Q: A helix of this target carries a tryptophan, whose broad ring offers a binder a surface to rest on. What is the protein, and what faces it?

A: It is a phage tail assembly chaperone-like domain-containing protein from an Alphaproteobacteria bacterium, faced by an antibody Fv. All structures and outcomes here are computed, not measured.

Q: Take these sequences, numbered sequentially along each chain.

Target: MIMENFYIGQDLGLNYAPEAAVWCNCNNAVLQKTNEGHWIISASVIDTADAAKDARIRRNALLSASDWTQLPNAPLSAEEKARWEQYRQHLRDIPKQSGFPTAIDWQEP

Starting antibody: VH: QVQLVQSGAEVKKPGSSVKVSCKASGGNFIKSTISWVRQAPGQGLEWMGGILTVLGTANYAQKFQGRVTITADESTSTAYMELSSLRSEDTAVYYCARFDLIDSPFALDVWGKGTTVTVSS VL: QSVLTQPPSVSAAPGQKVTISCSGSSSYNIGYFASWYQQLPGTAPKLLIYDNNKRPSGIPDRFSGSKSGTSATLGITGLQTGDEADYYCGTPDVSNPRIMVFGGGTKLTVL

Backbone model:
């Protein structure tokens, strides 16, 4: 049996096959009806908002855990301090990533 | 290798205080948090508090706020936990454990062997 | 008592697999930075899993961690009699990550 090739943003027309609904359930997506009566595969808005909240909590905790690296008396070389500052800037910029919040590049310090 | 070596067993009377030491060797004492975790007989793990050694700032579980004091001495790489106004229910094994700020975020990756404190009249 | 709920006990035969769950209360979400600890009888706890699914050096890959929704899970495959221990989950507090909380613990019996 050949599986249909479904994707986010796909216009299914006025009716959709049950396989499209199954695909949405497995791929964090929903079916939305347009004003013209068409069914569109869309990313789940609720799951995206929850993912964004979770990502910001993790990011904020990682920033908090690294605050000590920014102190003048931290036992770090100038090169080590610069690497920590770059990492912390990467953390601050996570919400700006094109894949945020579903595909995040976290990087390590 | 990082090791945490704790002071020996204590027997105390109710109303007194106990101070347990935790000496770190082979590691980044200043780049860590030293936590204190206790375990009463037959019971689970209970986080009491921890100290960010580079700043000397401590955080405490609400249950112990006002009775526990956690300090660190960088020159000897030693953390201390002092518990005052002891009661019989404070009878437990007291562990120190390291929260490494670099490699194992938000996890206690090195543990001391524990210090038994018995509170009895 | 604990804000993190674990089953009090689990059992399985040698060679089998087992999972141990850890979930927060109705208002508390675990899984941001879940850690797992093994406590063999008469010994100090030992870190098995950090950051939800990472193993420290020296921990065999038959120990695994995962996150499912608002809960964390420890998986152990190829059970050995030496795995008989108490297992604890831990996580930092969401509002102050310098504060740690532990689950109530799970006794694993290998029959």
């Amino acid at each position: 049996m050949i599986m249909e090739n479904f994707y986010i943003g796909q216009d299914l027309g006025l009716n959709y096959a049950p396989e499209a609904a199954v695909w949405c359930n497995c791929n964090n997506a929903v079916l939305q009806k347009t004003n013209e009566g068409h069914w569109i595969i869309s990313a789940s808005v609720i799951d995206t908002a929850d993912a964004a909240k979770d990502a910001r909590i993790r990011r904020n905790a990682l920033l908090s855990a690294s605050d000590w690296t920014q102190l003048p008396n931290a036992p770090l070389s100038a090169e080590e301090k610069a690497r920590w500052e770059q990492y912390r800037q990467h953390l601050r910029d996570i919400p700006k990533q094109s894949g945020f919040p579903t595909a995040i590049d976290w990087q390590e310090p | 290798q990082v090791q945490l070596v704790q002071s020996g067993a204590e027997v105390k009377k109710p109303g007194s205080s106990v101070k347990v030491s935790c000496k770190a060797s082979g590691g980044n004492f200043i780049k860590s948090t030293i936590s204190w975790v206790r375990q009463a007989p037959g019971q689970g793990l209970e986080w009491m508090g921890g100290i960010l050694t580079v700043l000397g700032t401590a955080n405490y579980a609400q249950k112990f706020q006002g009775r526990v004091t956690i300090t660190a001495d960088e020159s000897t790489s030693t953390a201390y936990m002092e518990l005052s106004s002891l009661r019989s229910e404070d009878t437990a094994v007291y562990y120190c454990a390291r929260f490494d700020l670099i490699d194992s975020p938000f996890a206690l990756d090195v543990w001391g062997k524990g210090t038994t404190v018995t509170v009895s009249s | 008592q604990s804000v993190l709920t674990q089953p009090p006990s689990v059992s399985a035969a040698p060679g089998q697999k087992v999972t141990i769950s850890c979930s927060g209360s109705s208002s508390y979400n675990i899984g941001y930075f879940a850690s797992w600890y093994q406590q063999l009888p008469g010994t100090a706890p030992k870190l098995l899993i950090y950051d939800n699914n990472k193993r420290p050096s020296g921990i065999p890959d038959r120990f695994s961690g995962s996150k499912s929704g608002t809960s964390a899970t420890l998986g152990i495959t190829g059970l050995q009699t030496g795995d008989e221990a108490d297992y604890y989950c831990g996580t930092p507090d969401v509002s102050n990550p310098r504060i740690m909380v532990f689950g109530g613990g799970t006794k694993l019996t290998v029959l």

Residues without a chain name are the target's, and the baseline is the best design so far. What does light-chain Y32→V do?

A: The tyrosine hydrogen-bonds to D54 and packs against D54 and I57. Replacing it is expected to enhance affinity, so this becomes the baseline. Valine gives up that bond but keeps a backbone hydrogen bond to R58 and packs against all three residues. A smaller side chain probably fits this helix more comfortably.

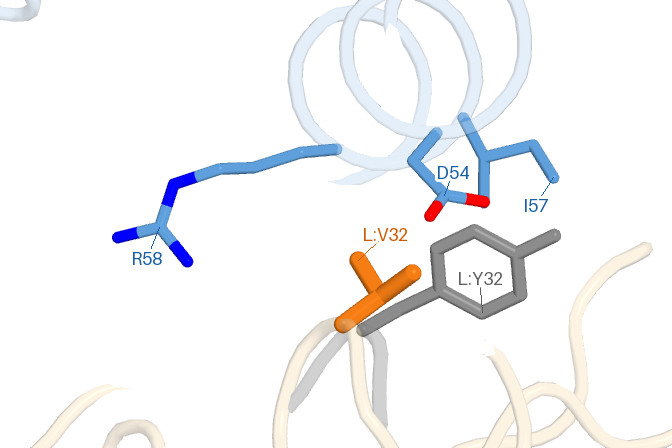
Light-chain Y32→V beside D54, I57 and R58, with the old side chain gray, the new orange and target residues blue. Only one of the repeated predictions is pictured each time, with dashes for its possible hydrogen bonds; the discussion ignores those that don't recur across predictions.

Q: What about light-chain F33→Y?

A: Phenylalanine lies against R58 and L62. The substitution is expected to hurt badly. Tyrosine hydrogen-bonds to the R58 backbone but leaves L62, suggesting that the hydroxyl pulls the ring off its hydrophobic seat.

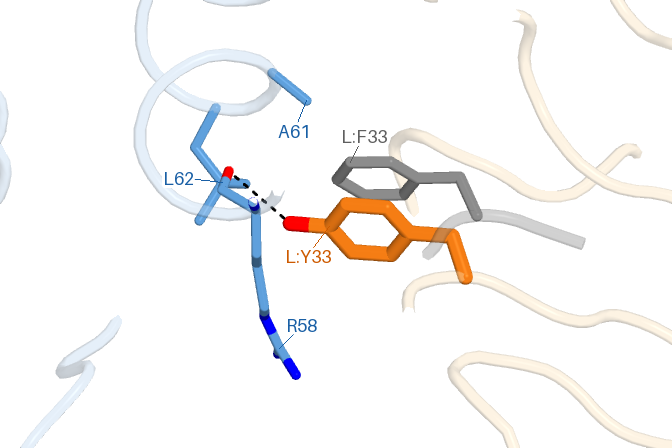
Light-chain F33→Y with R58, A61 and L62.

Q: And light-chain V32→E?

A: Valine touches D54, I57 and R58. Predicted affinity hardly moves, and valine stays. Glutamate forms a salt bridge with R58 but sits near the negative D54, so attraction and repulsion may cancel.

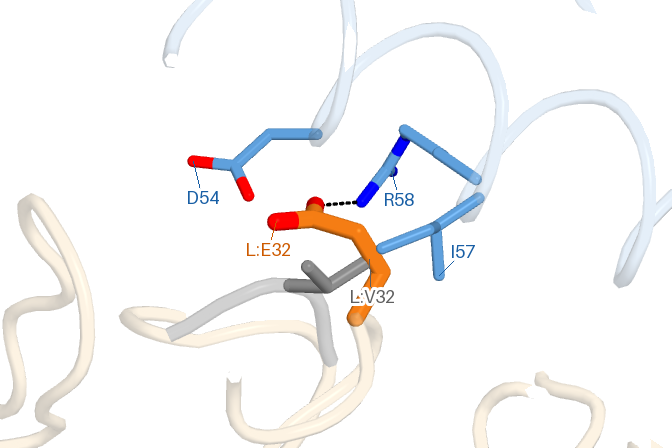
Light-chain V32→E with D54, I57 and R58.

Q: How do heavy-chain I30→R, V54→I and F99→E fare together?

A: I30 grazes P75, V54 rests on W68 and P75, and F99 has no lasting contact. The trio is expected to make little difference and is not kept. Arginine hydrogen-bonds to the N73 backbone and isoleucine reaches L71, while glutamate finds no partner. Heavy-chain F106 loses L62, perhaps offsetting the gains.

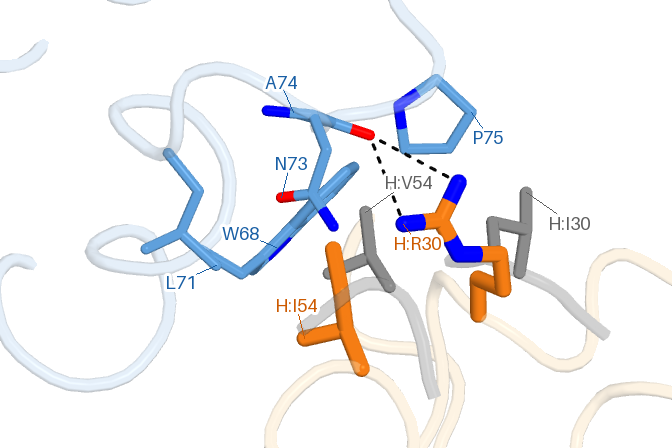
Heavy-chain V54→I and I30→R with W68, L71 and N73 to P75.

Q: Suppose heavy-chain V54→I comes with I102→V and F106→L?

A: V54 touches W68 and P75, I102 touches W84, and F106 covers A61, L62 and A65. This combination is expected to reduce affinity. Isoleucine adds A74 and valine keeps W84, but leucine only brushes the alanines, and light-chain V32 loses its backbone bond to R58. The helix may be held more loosely, though no single substitution can be blamed.

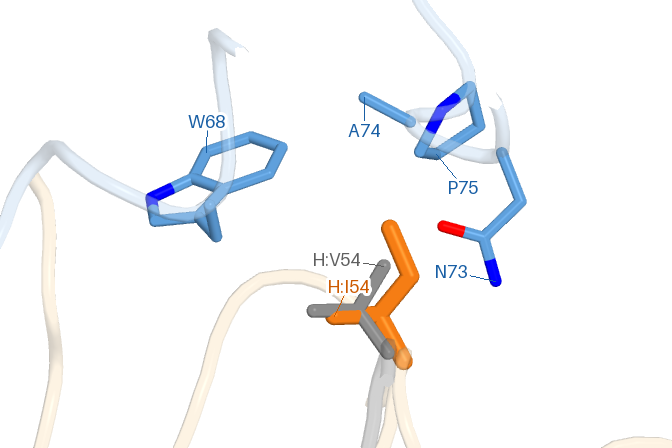
Heavy-chain V54→I with W68, N73, A74 and P75.

Q: What of heavy-chain F106→I with light-chain D51→E?

A: The phenylalanine covers A61, L62 and A65, and the aspartate forms a salt bridge with R58. A large loss of affinity is expected. No reliable binding arrangement emerges, so contacts cannot explain it. Isoleucine's branching or glutamate's extra length might be responsible.

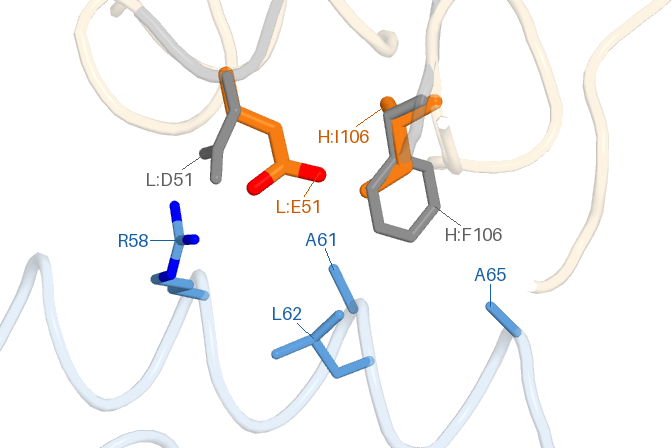
Heavy-chain F106→I and light-chain D51→E overlaid on the earlier pose, with R58, A61, L62 and A65.

Q: And heavy-chain L55→F with light-chain F33→H?

A: The leucine meets L71, and the phenylalanine meets R58 and L62. This pair is expected to hurt severely, and the antibody's placement is again uncertain. A more polar ring at light-chain 33 would echo the tyrosine result, but the added heavy-chain bulk could also matter.

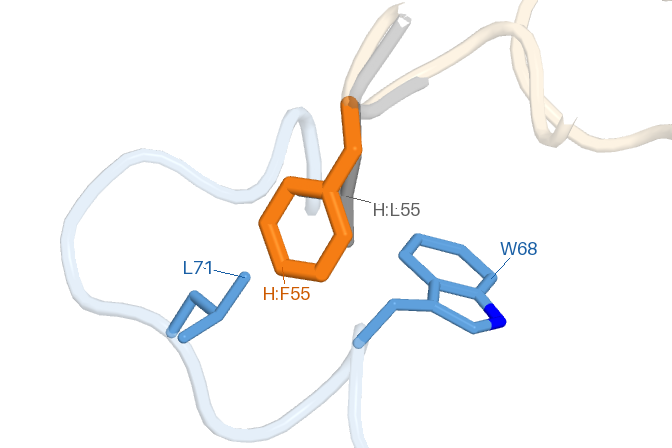
Heavy-chain L55→F overlaid on the earlier pose, with W68 and L71.

Q: What happens with heavy-chain I102→E?

A: Isoleucine leans on W84. Affinity is expected to stay about level, and the baseline stands. Glutamate still packs there despite approaching the negative E80, suggesting a tolerant position.

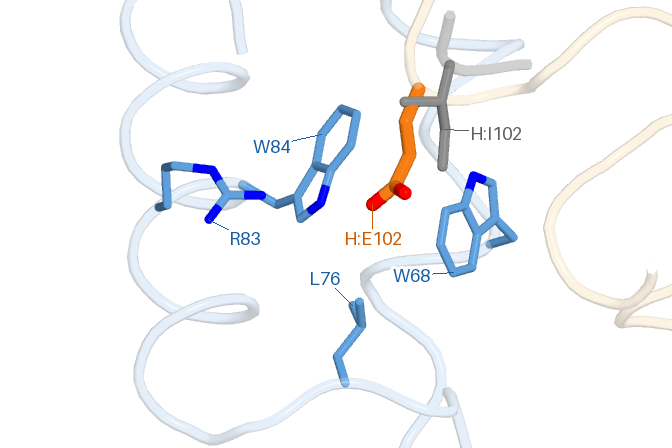
Heavy-chain I102→E with W68, L76, R83 and W84.

Q: How about heavy-chain F106→W with light-chain R98→G?

A: The phenylalanine spans A61, L62 and A65, while the arginine hydrogen-bonds to the S64 backbone. Together they are expected to hurt. Tryptophan keeps only the alanines and glycine makes no stable contact. Either ring size or the missing bond could account for it.

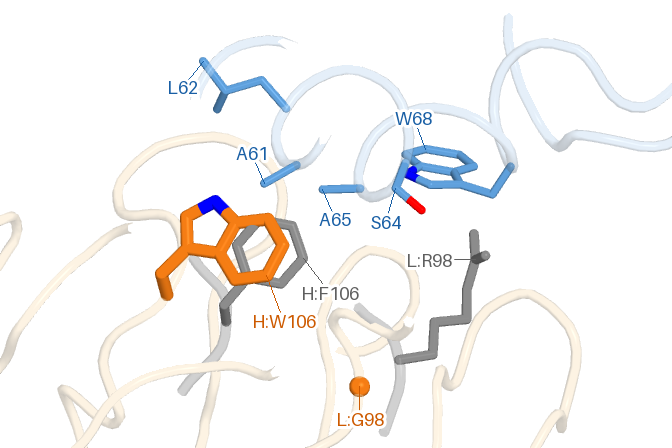
Heavy-chain F106→W and light-chain R98→G with A61, L62, S64, A65 and W68.

Q: What if heavy-chain V54→I, F99→E and F106→L are combined?

A: V54 sits on W68 and P75, F99 has no steady partner, and F106 covers A61, L62 and A65. The set is expected to enhance affinity and becomes the baseline. Isoleucine spreads across W68, L71, N73 and A74, leucine packs on both alanines, and heavy-chain L101 and I102 gain W68. Glutamate makes no steady contact, so any role is probably indirect. Each substitution appeared earlier without a gain, suggesting that they depend on their company.

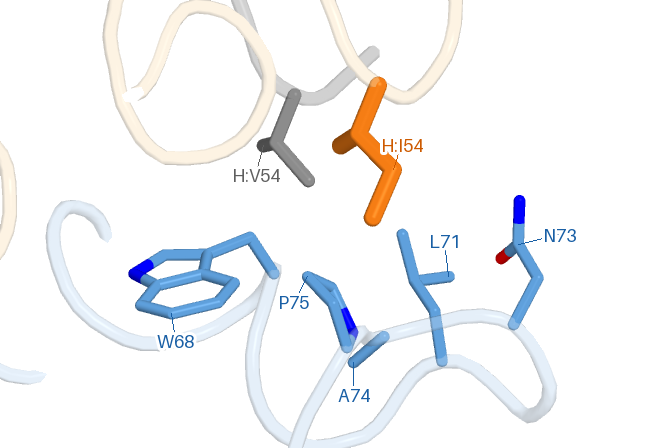
Heavy-chain V54→I with W68, L71 and N73 to P75.

Q: What does reverting with heavy-chain L106→F show?

A: Leucine rests on A61 and A65. The reversal is expected to reduce affinity, so leucine earns its place in this background. Phenylalanine touches the same alanines, but heavy-chain I54 loses N73 and light-chain P97 loses S64. The ring may nudge neighboring loops away.

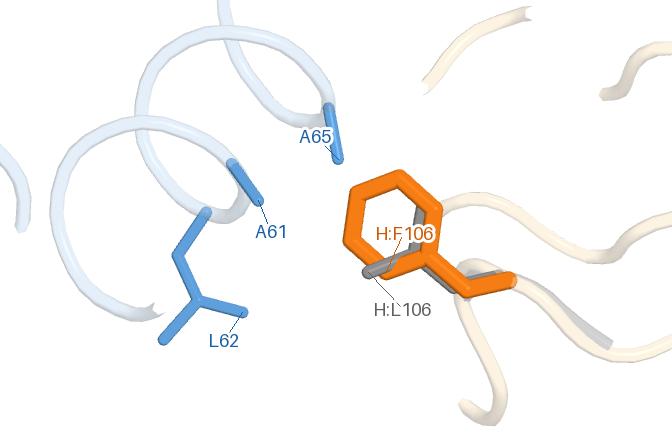
Heavy-chain L106→F with A61, L62 and A65.

Q: And heavy-chain I30→R alone?

A: Isoleucine packs against P75. No real change in affinity is expected, and isoleucine stays. Arginine keeps P75 and hydrogen-bonds to the N73 backbone, which may only repay the cost of ordering a flexible side chain.

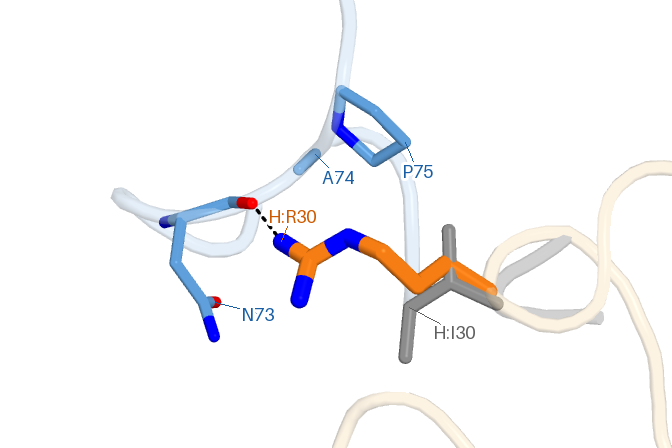
Heavy-chain I30→R with N73, A74 and P75.

Q: What about heavy-chain L101→I with light-chain N52→S?

A: The leucine packs on W68, and the asparagine skims R58. Mild as they look, these substitutions are expected to reduce affinity sharply. Isoleucine retains W68 and serine has no steady contact, while heavy-chain K31, I54 and L106 lose P75, N73 and A65 respectively. That suggests a wider shift, whose source is unresolved.

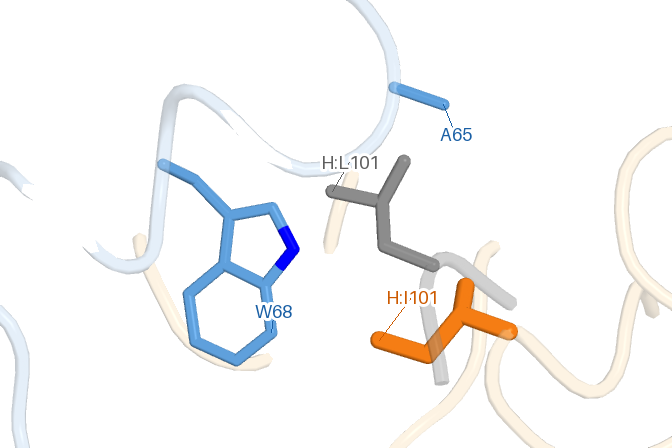
Heavy-chain L101→I with A65 and W68.

Q: How does heavy-chain L106→Y fare?

A: Leucine sits against A61 and A65, and replacing it is expected to hurt. Tyrosine hydrogen-bonds to both backbones, yet heavy-chain I54 loses N73 and A74, and light-chain P97 loses A61. As with phenylalanine, a ring seems to disturb packing elsewhere.

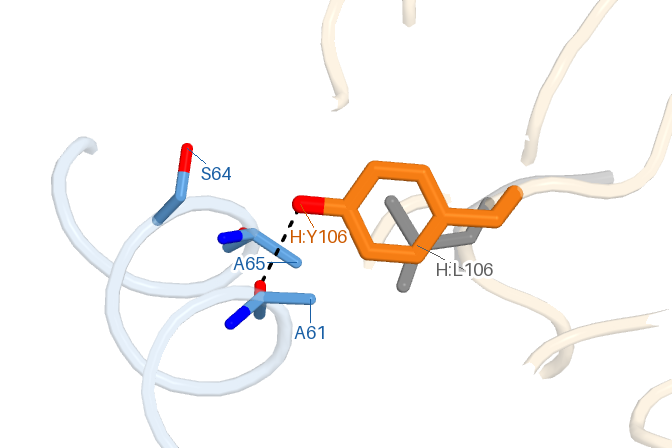
Heavy-chain L106→Y with A61, S64 and A65.

Q: And heavy-chain I54→T with light-chain N29→Y and N52→W?

A: The isoleucine contacts W68, L71, N73 and A74; light-chain N29 hydrogen-bonds to D54, and light-chain N52 grazes R58. This round is expected to hurt greatly. Threonine keeps only W68 and L71, tyrosine trades the bond for packing on K53, D54 and I57, and tryptophan hardly engages. Light-chain K54 also comes near the positive R58. Lost contacts and repulsion may both contribute.

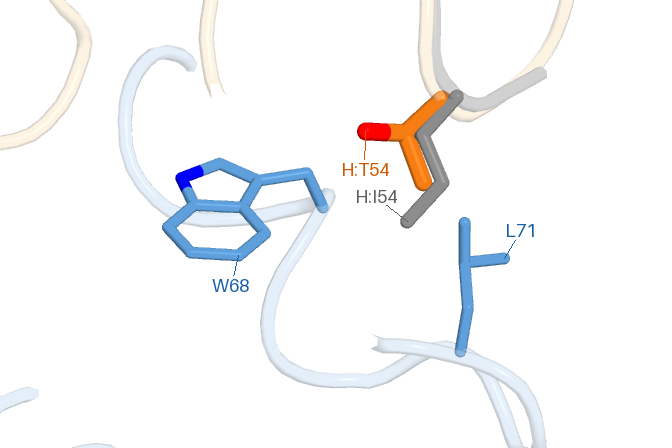
Heavy-chain I54→T with W68 and L71.

Q: What do heavy-chain L55→N and I102→V do?

A: L55 touches L71, and I102 touches W68 and W84. The pair is expected to help and is carried forward. Asparagine retains L71, valine keeps only W68, and heavy-chain L52 now reaches W68 too. Trimming may let the loops settle around that ring, though neither substitution is isolated.

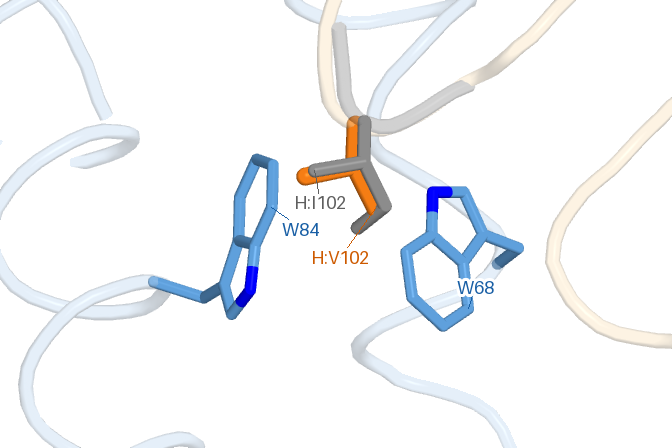
Heavy-chain I102→V with W68 and W84.

Q: Which design is best overall?

A: That one, with light-chain Y32→V and heavy-chain V54→I, L55→N, F99→E, I102→V and F106→L. Its interface is confidently modelled, and it is expected to bind far better than the start.

Final antibody: VH: QVQLVQSGAEVKKPGSSVKVSCKASGGNFIKSTISWVRQAPGQGLEWMGGILTINGTANYAQKFQGRVTITADESTSTAYMELSSLRSEDTAVYYCAREDLVDSPLALDVWGKGTTVTVSS VL: QSVLTQPPSVSAAPGQKVTISCSGSSSYNIGVFASWYQQLPGTAPKLLIYDNNKRPSGIPDRFSGSKSGTSATLGITGLQTGDEADYYCGTPDVSNPRIMVFGGGTKLTVL

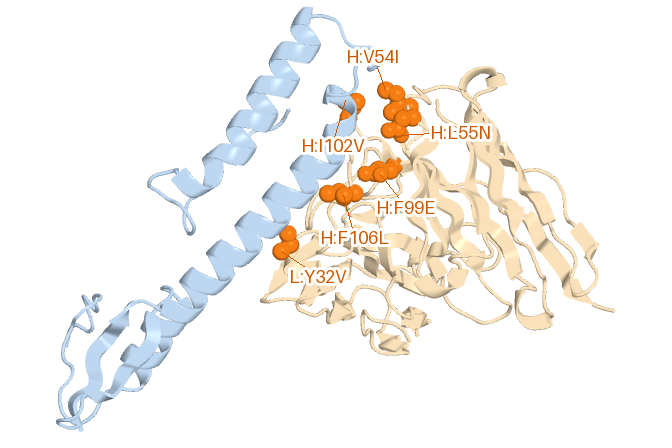
The final complex, with the target pale blue, the antibody pale orange and substituted side chains as orange spheres.

Q: What does this target want from a binder?

A: The predictions favor compact, mostly hydrophobic packing. W68 is surrounded by heavy-chain K31, L52, L101 and V102, while heavy-chain I54 and N55 cover the loop from L71 to A74. Over A61 and A65, heavy-chain 106 prefers leucine to phenylalanine or tyrosine in the later background.

Light-chain 32 favors valine over tyrosine, and light-chain 33 favors phenylalanine against R58 and L62. Polar anchors accompany this packing: light-chain N29 with D54, light-chain D51 with R58, and light-chain K54 with E108.

The predictions argue against polar rings at light-chain 33 and against adding hydrogen bonds at the expense of packing. Substitutions at heavy-chain 101 and light-chain 29, 51 and 52 call for caution, though they appear only in combinations.